Engineer: The target is the C-deglycosylation enzyme beta subunit from a Clostridiaceae bacterium.

Its sequence is: MKFPGYAIVPDSLRNEVSTRGQTVGFCFDLKLRYYRGHYLSCTDEFVLKVDGREIDPGRISFGINGKRLPVPLLPQLASEFWQVTHLAKIQVEQLGGLKPGEHEIDLTFMLRSPYMPNFDPSTPNRYVQIDNCDAGRFTVGTAL

The starting minibinder is: GKELRRILRQALSDAKDAKRYYEEVREENGGDSDELDEDEYVLKKQYKELLKYAKMVRKHIANQ

Computed backbone of the complex, before any changes:
């Protein structure tokens, strides 16, 4: 089930600077492209590629509810609710961040809807999946 | 059985709520425009996807 619109928020790609003035990575904002909120434990797949290279999940954090949550732990987070009206912050640890200019971001983010059993025999998925995938070219902002 | 009927009831309720919200936004915007704006288009697609799911469940129950 794929709703229209963006998942990667336009103009949200930016480098992050530590309190000590070092560029420690980059981030972007992510919209849940659905009609209601979802628990993060419903995460089926999260794969981030930047400029054609897959980012190690251990370097990726999912920011909601004032928390910074490791992406590899998302399927285990049964108490973390992502409200449809709240943006998540996707944060990548990478010394030096991204070079100035345009970068290709390709996100595979699939969640399941545990309240919507799937009866389509053409797919092995037991539940309807929420397709929150997005891809595009994004310019690194000068947010420092 | 009983669980399938509960799933259908919830799916129909979700689709009905989404349709009602779309119609409210259409009415608020005058409802007579020749084309949907971006928000109206998104809401229309959302309720259509939910209705599609409810129809799939109904078809599945009918084939049991």
């Amino acid at each position: 089930m794929k709703f229209p619109g963006y998942a990667i928020v336009p103009d949200s790609l930016r480098n992050e600077v530590s309190t000590r003035g070092q560029t420690v990575g980059f981030c972007f904002d992510l919209k849940l492209r659905y009609y209601r909120g979802h628990y993060l434990s419903c995460t089926d797949e999260f794969v981030l590629k930047v400029d054609g290279r897959e980012i190690d999940p251990g370097r990726i954090s999912f920011g909601i509810n004032g928390k910074r949550l490791p992406v590899p732990l998302l399927p285990q987070l049964a108490s973390e609710f992502w409200q449809v009206t709240h943006l998540a912050k996707i944060q990548v640890e990478q010394l030096g961040g991204l070079k100035p200019g345009e970068h290709e971001i390709d996100l595979t983010f699939m969640l399941r809807s545990p309240y919507m059993p799937n009866f389509d025999p053409s797919t092995p998925n037991r539940y309807v999946q929420i397709d929150n995938c997005d891809a595009g070219r994004f310019t690194v902002g000068t947010a420092l | 059985g009983k669980e399938l009927r509960r799933i259908l009831r919830q799916a129909l309720s979700d689709a009905k709520d989404a349709k009602r919200y779309y119609e409210e936004v259409r009415e608020e915007n005058g409802g007579d425009s020749d084309e949907l704006d971006e928000d109206e288009y998104v809401l229309k697609k959302q309720y259509k996807e939910l209705l599609k799911y409810a129809k799939m469940v109904r078809k599945h129950i009918a084939n049991q």

Analyst: Every structure and binding outcome here comes from prediction, not measurement.

Engineer: The first step makes two substitutions in the binder's second helix, E to D at position 49 and Y to A at position 53. What happens?

Analyst: E49 lies against the target's M1 and F3, while Y53 touches target M116 and V128 and hydrogen-bonds to the backbone of P117. The variant ranks far lower than the start and cannot be placed reliably on the target. Losing the tyrosine's ring and hydroxyl is a plausible cause, but the shorter acid may also contribute.

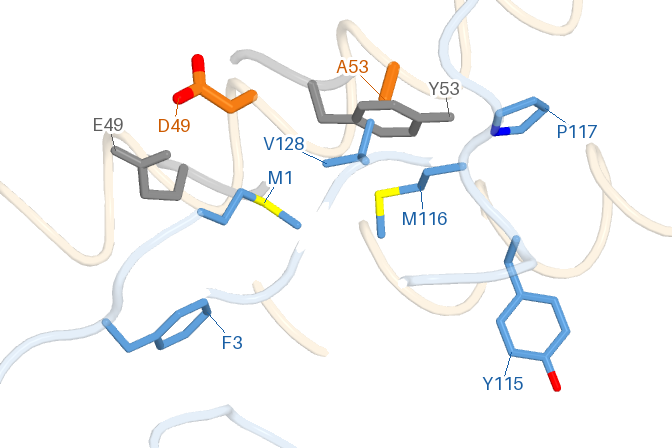
Y to A at position 53 and E to D at position 49 near target M1, F3, M116, P117 and V128, with old side chains gray, new ones orange and target residues blue. These views use one predicted model apiece and draw its polar contacts as dashes; some don't hold up in repeat predictions, and the text doesn't count them.

Engineer: What about D to A at position 14, in the first helix?

Analyst: D14 touches the target's Y35 and hydrogen-bonds to it. The substitution is predicted to diminish binding, and the binder's placement becomes uncertain. Alanine cannot make that bond, which probably helps seat the starting design.

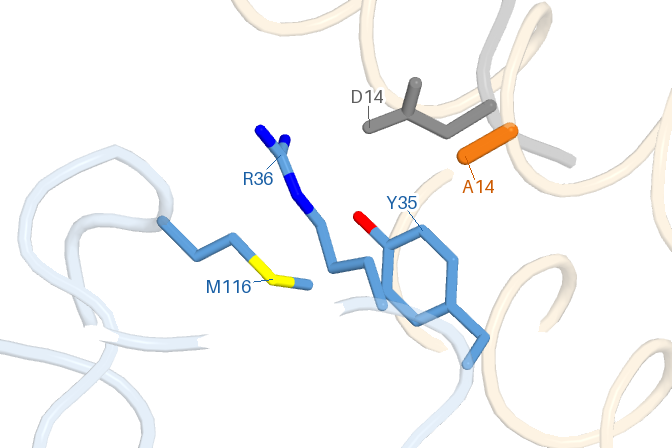
D to A at position 14, with target Y35, R36 and M116.

Engineer: And L to P at position 50?

Analyst: L50, midway along the second helix, contacts target M1 and Y35. This is expected to be a much weaker binder, with no dependable bound arrangement. Proline lacks the backbone hydrogen that a helix uses for bonding, so it likely distorts the helix as well as removing a nonpolar contact.

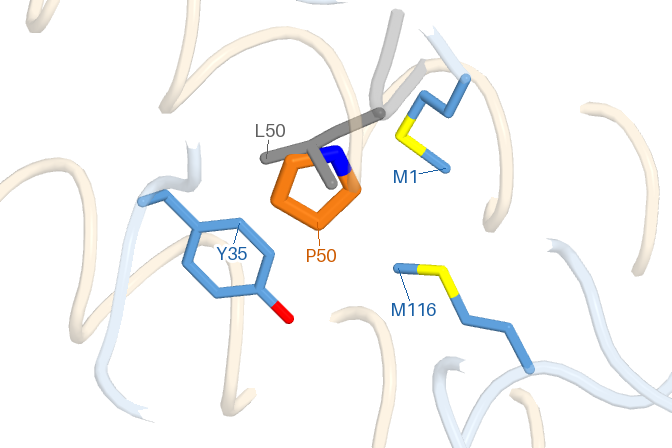
L to P at position 50, with target M1, Y35 and M116.

Engineer: How does V to M at position 42 fare?

Analyst: V42, early in the second helix, rests against target P4. The variant ranks about level with the start, which stays the best design so far. Methionine also touches just P4, so its extra length appears to add nothing here.

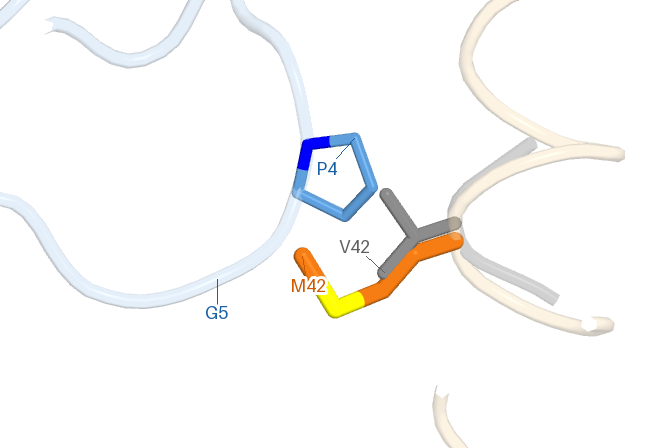
V to M at position 42, beside target P4 and G5.

Engineer: Next is E to D at position 49 together with H to F at position 60.

Analyst: E49 meets target M1 and F3, and H60, near the end of the second helix, meets target F119. The pair ranks lower. No trustworthy placement emerges, so contacts cannot show which substitution is responsible.

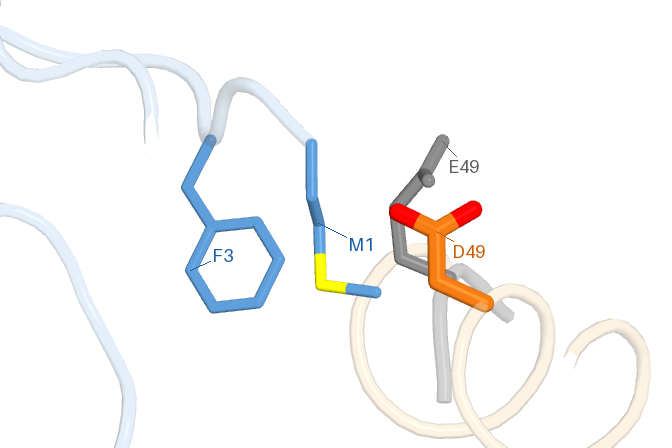
E to D at position 49, beside target M1 and F3.

Engineer: What does Q to I at position 46 do?

Analyst: Q46, in the second helix, touches only F3 on the target. The substitution is predicted to boost binding, and this becomes the best design so far. Isoleucine keeps F3 and adds target Y34 and Y35. The binder's A18, Y21 and L43 also close in on Y35, while its D14 loses both its contact and its hydrogen bond there. A branched nonpolar side chain seems to suit this aromatic patch better than an amide does.

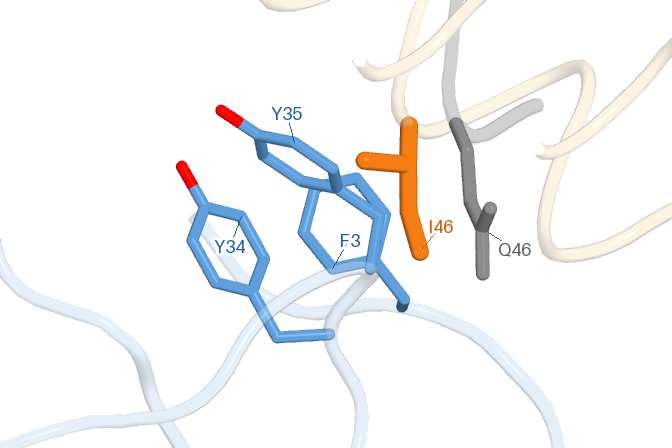
Q to I at position 46, among target F3, Y34 and Y35.

Engineer: With I46 carried forward, what about A to E at position 18 plus V to L at position 42?

Analyst: A18, in the first helix, sits against target Y35, and V42 against target P4. This variant ranks lower than the best design so far. Both new residues keep those partners, and binder D14 regains its hydrogen bond. However, binder Y21 and L43 lose target Y35, and I46 loses target Y34. A larger, charged residue at position 18 may disturb the fit around Y35, though the leucine's effect cannot be separated out.

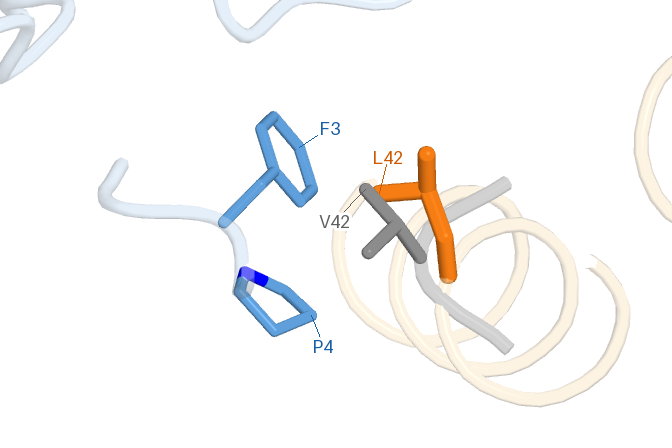
V to L at position 42, near target F3 and P4.

Engineer: And E to M at position 49, on its own?

Analyst: The glutamate lies along target M1 and F3. Replacing it is predicted to diminish binding sharply. Methionine touches the same residues, so the contacts do not explain the drop. The charge may matter, even beside nonpolar side chains.

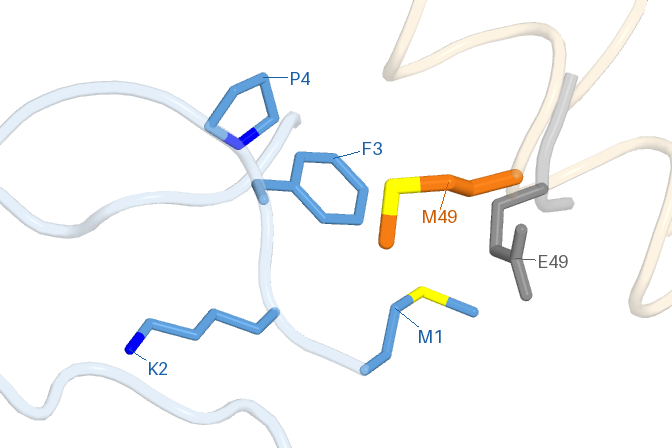
E to M at position 49, with target M1, K2, F3 and P4.

Engineer: What comes of I to N at position 46?

Analyst: I46 spans target F3, Y34 and Y35. The asparagine version is expected to be a weaker binder. It retains only Y34, while binder Y41 loses target P4 and binder E49 loses target M1. A small polar side chain probably covers the aromatic patch poorly.

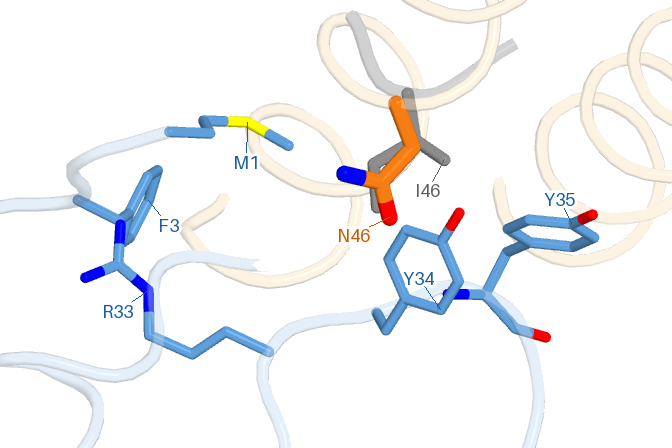
I to N at position 46, with target M1, F3, Y34 and Y35.

Engineer: The next step pairs I to V at position 7 with H to K at position 60.

Analyst: In the best design so far, I7 in the first helix touches target P117 and F119, and H60 touches F119. The pair ranks higher, and both substitutions are kept. V7 contacts only P117, and K60 stays against F119. Lysine's flexible chain may lie well along that ring, but the contacts offer no clear explanation, and neither substitution can be credited alone.

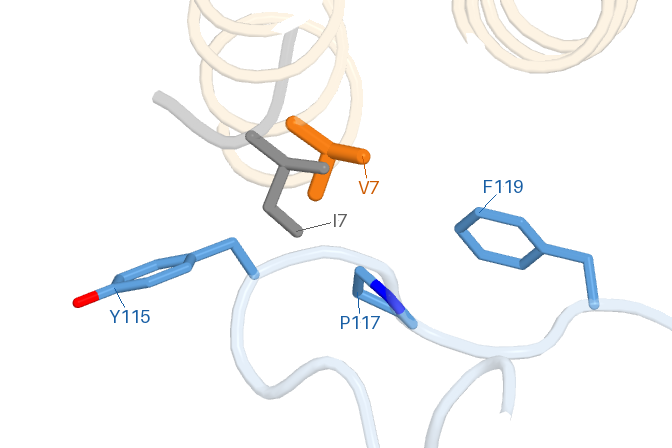
I to V at position 7, near target Y115, P117 and F119.

Engineer: On that design, what does V to M at position 42 do?

Analyst: The valine still touches only target P4. This time the substitution is predicted to boost binding, and it joins the best design so far. Methionine keeps P4 and extends to target K31 and R33. It made no real difference in the starting design, so the intervening substitutions may have seated the binder where the extra reach is useful.

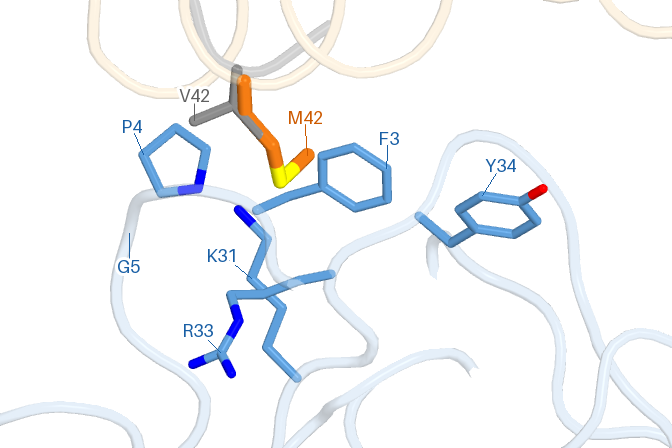
V to M at position 42, with target P4, K31, R33 and their neighbors.

Engineer: How about Y to V at position 53?

Analyst: Y53 lies against target M116 and V128 and hydrogen-bonds to the P117 backbone. The variant ranks far lower, and its position on the target is unresolved. Valine is nonpolar but short, with no hydroxyl. Like the earlier pair containing alanine, this suggests that the site needs tyrosine's reach, its hydrogen bond, or both.

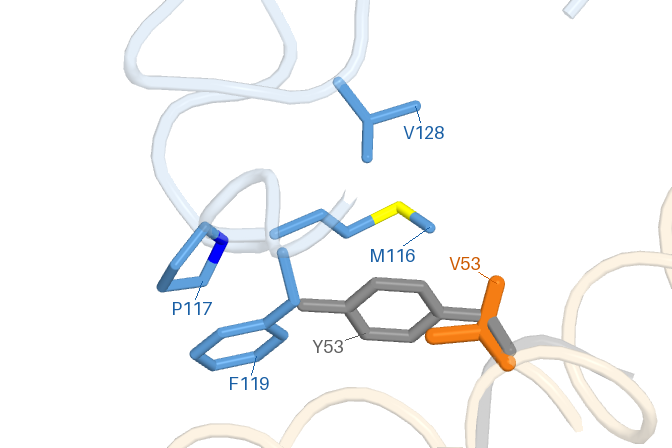
Y to V at position 53, with the variant laid onto the earlier design's pose beside target M116, P117, F119 and V128.

Engineer: And I to L at position 46?

Analyst: The isoleucine contacts target F3, Y34 and Y35. With leucine, the design is expected to be a far weaker binder, and no reliable complex is predicted. The two side chains match in size and are similarly nonpolar, so the position of the branch probably matters.

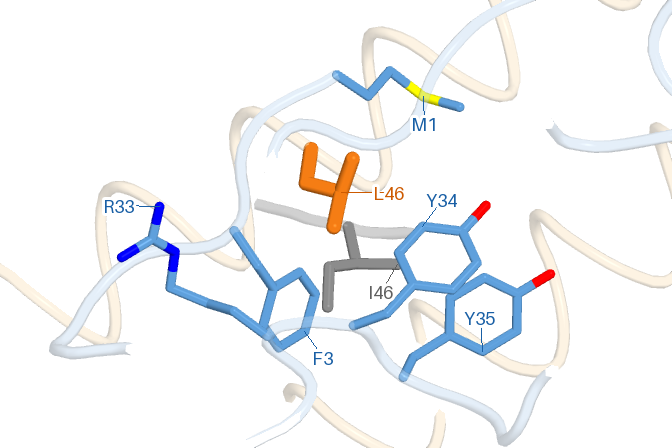
I to L at position 46, near target F3, Y34 and Y35.

Engineer: What about D to I at position 17?

Analyst: D17, in the first helix, only grazes target Y35. The variant ranks lower, even though isoleucine makes fuller contact with that ring. The contacts do not account for this, but trading a charge for a nonpolar group at the interface's edge may carry a cost.

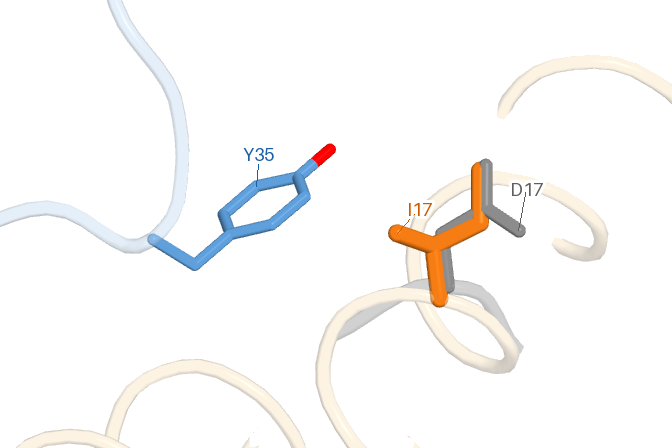
D to I at position 17, beside target Y35.

Engineer: What follows from L to P at position 43?

Analyst: L43 leans on target Y35 from the second helix. Proline is predicted to diminish binding greatly. It makes no consistent target contact, binder D39 loses its salt bridge to target K31, and binder Y41 and M42 lose target P4 and K31, respectively. Losses spread among neighbors suggest a distorted stretch of helix.

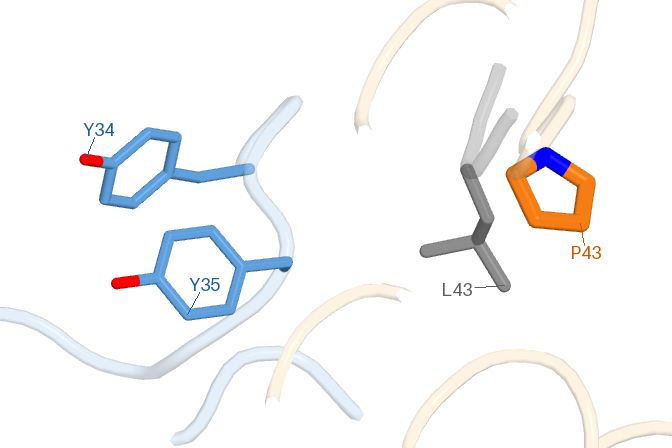
L to P at position 43, near target Y34 and Y35.

Engineer: Now take A to E at position 18 with L to V at position 50.

Analyst: A18 touches target Y35, and L50 by now touches target M1, Y35 and M116. The combination ranks far lower, without a credible placement. Glutamate may crowd Y35, and valine may be too short to replace leucine. Both variants containing E18 lose ground, but neither isolates it.

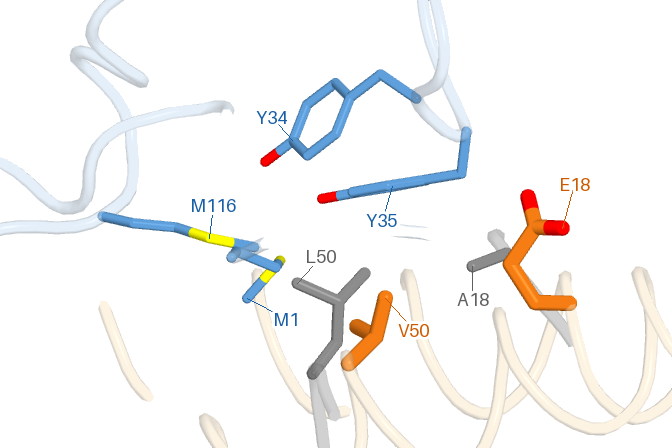
L to V at position 50 and A to E at position 18, with target M1, Y34, Y35 and M116.

Engineer: How does I to F at position 46 fare?

Analyst: I46 sits among target F3, Y34 and Y35. The phenylalanine version is expected to be a much weaker binder. The ring keeps those partners and adds target M1, but the binder shifts. Its A18 and Y21 leave Y35 as its D14 returns to bond there, and its D39 trades the salt bridge with target K31 for contact with P4. The ring seems too bulky to fit without displacing other contacts.

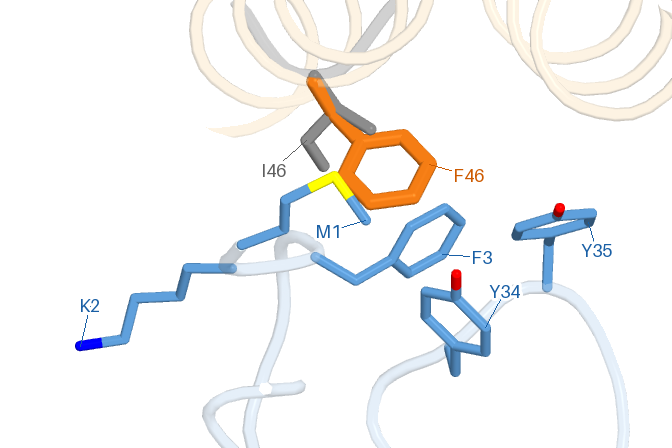
I to F at position 46, with the old binder laid onto the new pose near target M1, F3, Y34 and Y35.

Engineer: What about L to V at position 43 plus E to D at position 49?

Analyst: L43 contacts target Y35, and E49 contacts target M1 and F3. Together the substitutions are predicted to diminish binding substantially. V43 has no lasting target contact, D49 only brushes M1 and F3, and binder M42 loses target K31. Both shorter side chains seem to fall short of their partners, though their shares of the loss are unknown.

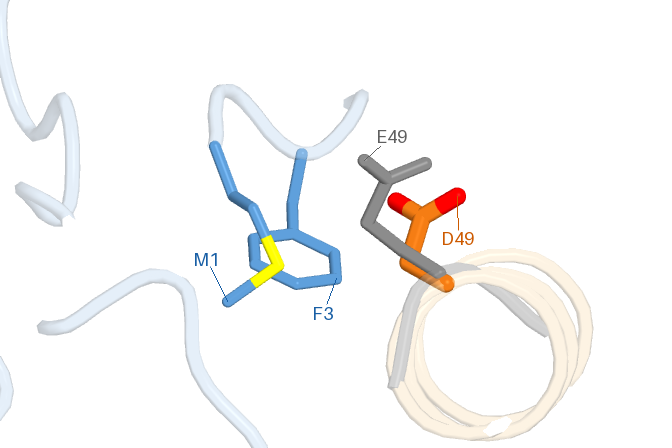
E to D at position 49, with target M1 and F3.

Engineer: And I to Q at position 46, restoring the starting residue?

Analyst: That replaces the isoleucine touching target F3, Y34 and Y35, and the variant ranks far lower. Glutamine keeps only F3. Binder D14 bonds to target Y35 again, but binder Y21 loses Y35, and binder D39 and M42 lose target K31. Isoleucine therefore appears to support contacts well beyond its own.

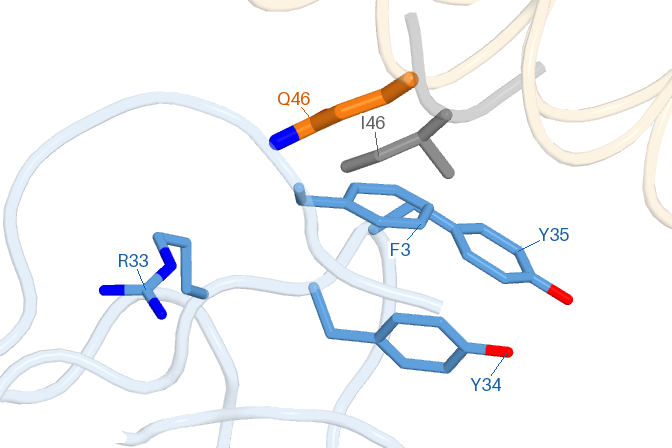
I to Q at position 46, with target F3, R33, Y34 and Y35.

Engineer: Which design is best overall?

Analyst: The one carrying I to V at position 7, V to M at position 42, Q to I at position 46 and H to K at position 60. It ranks far higher than the start, and its interface is predicted with confidence.

Its sequence is: GKELRRVLRQALSDAKDAKRYYEEVREENGGDSDELDEDEYMLKKIYKELLKYAKMVRKKIANQ

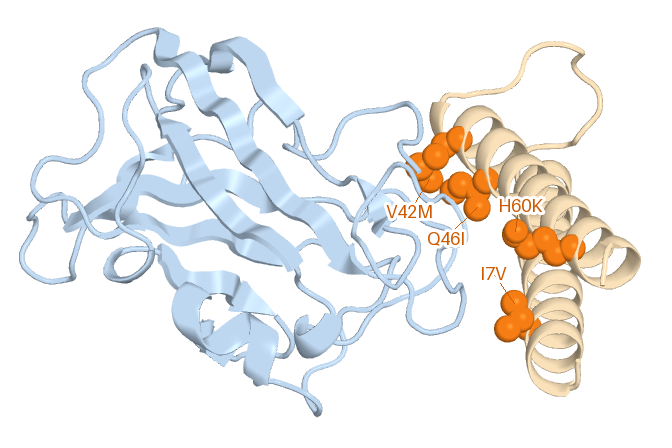
The whole final complex, with the target pale blue, the binder pale orange and the side chains that differ from the start as orange spheres.

Engineer: So what does this target want from a binder?

Analyst: The predictions favor closely fitted side chains against loops rich in aromatic residues, methionine and proline. At the center, they prefer isoleucine at binder position 46 against target F3, Y34 and Y35, with the binder's small A18 and larger Y21, L43 and L50 surrounding Y35. They also favor glutamate at position 49 along target M1 and F3, and tyrosine at position 53 to reach target M116, V128 and the P117 backbone.

At one end, a long methionine at position 42 is favored once the other retained substitutions are present, alongside a salt bridge from binder D39 to target K31. At the other, binder V7 and K60 are favored as a pair against target P117 and F119, with binder L4 and M56 also covering F119. Between them, binder D14 forms a salt bridge with target R36 in the final model.

The predictions argue against proline in the second helix, a small residue at position 53, and leucine, phenylalanine or an amide at position 46. They also disfavor replacing the acids at positions 17 and 49 with isoleucine and methionine, respectively. Added nonpolar contact is not enough by itself, and shape seems to matter as much as chemistry.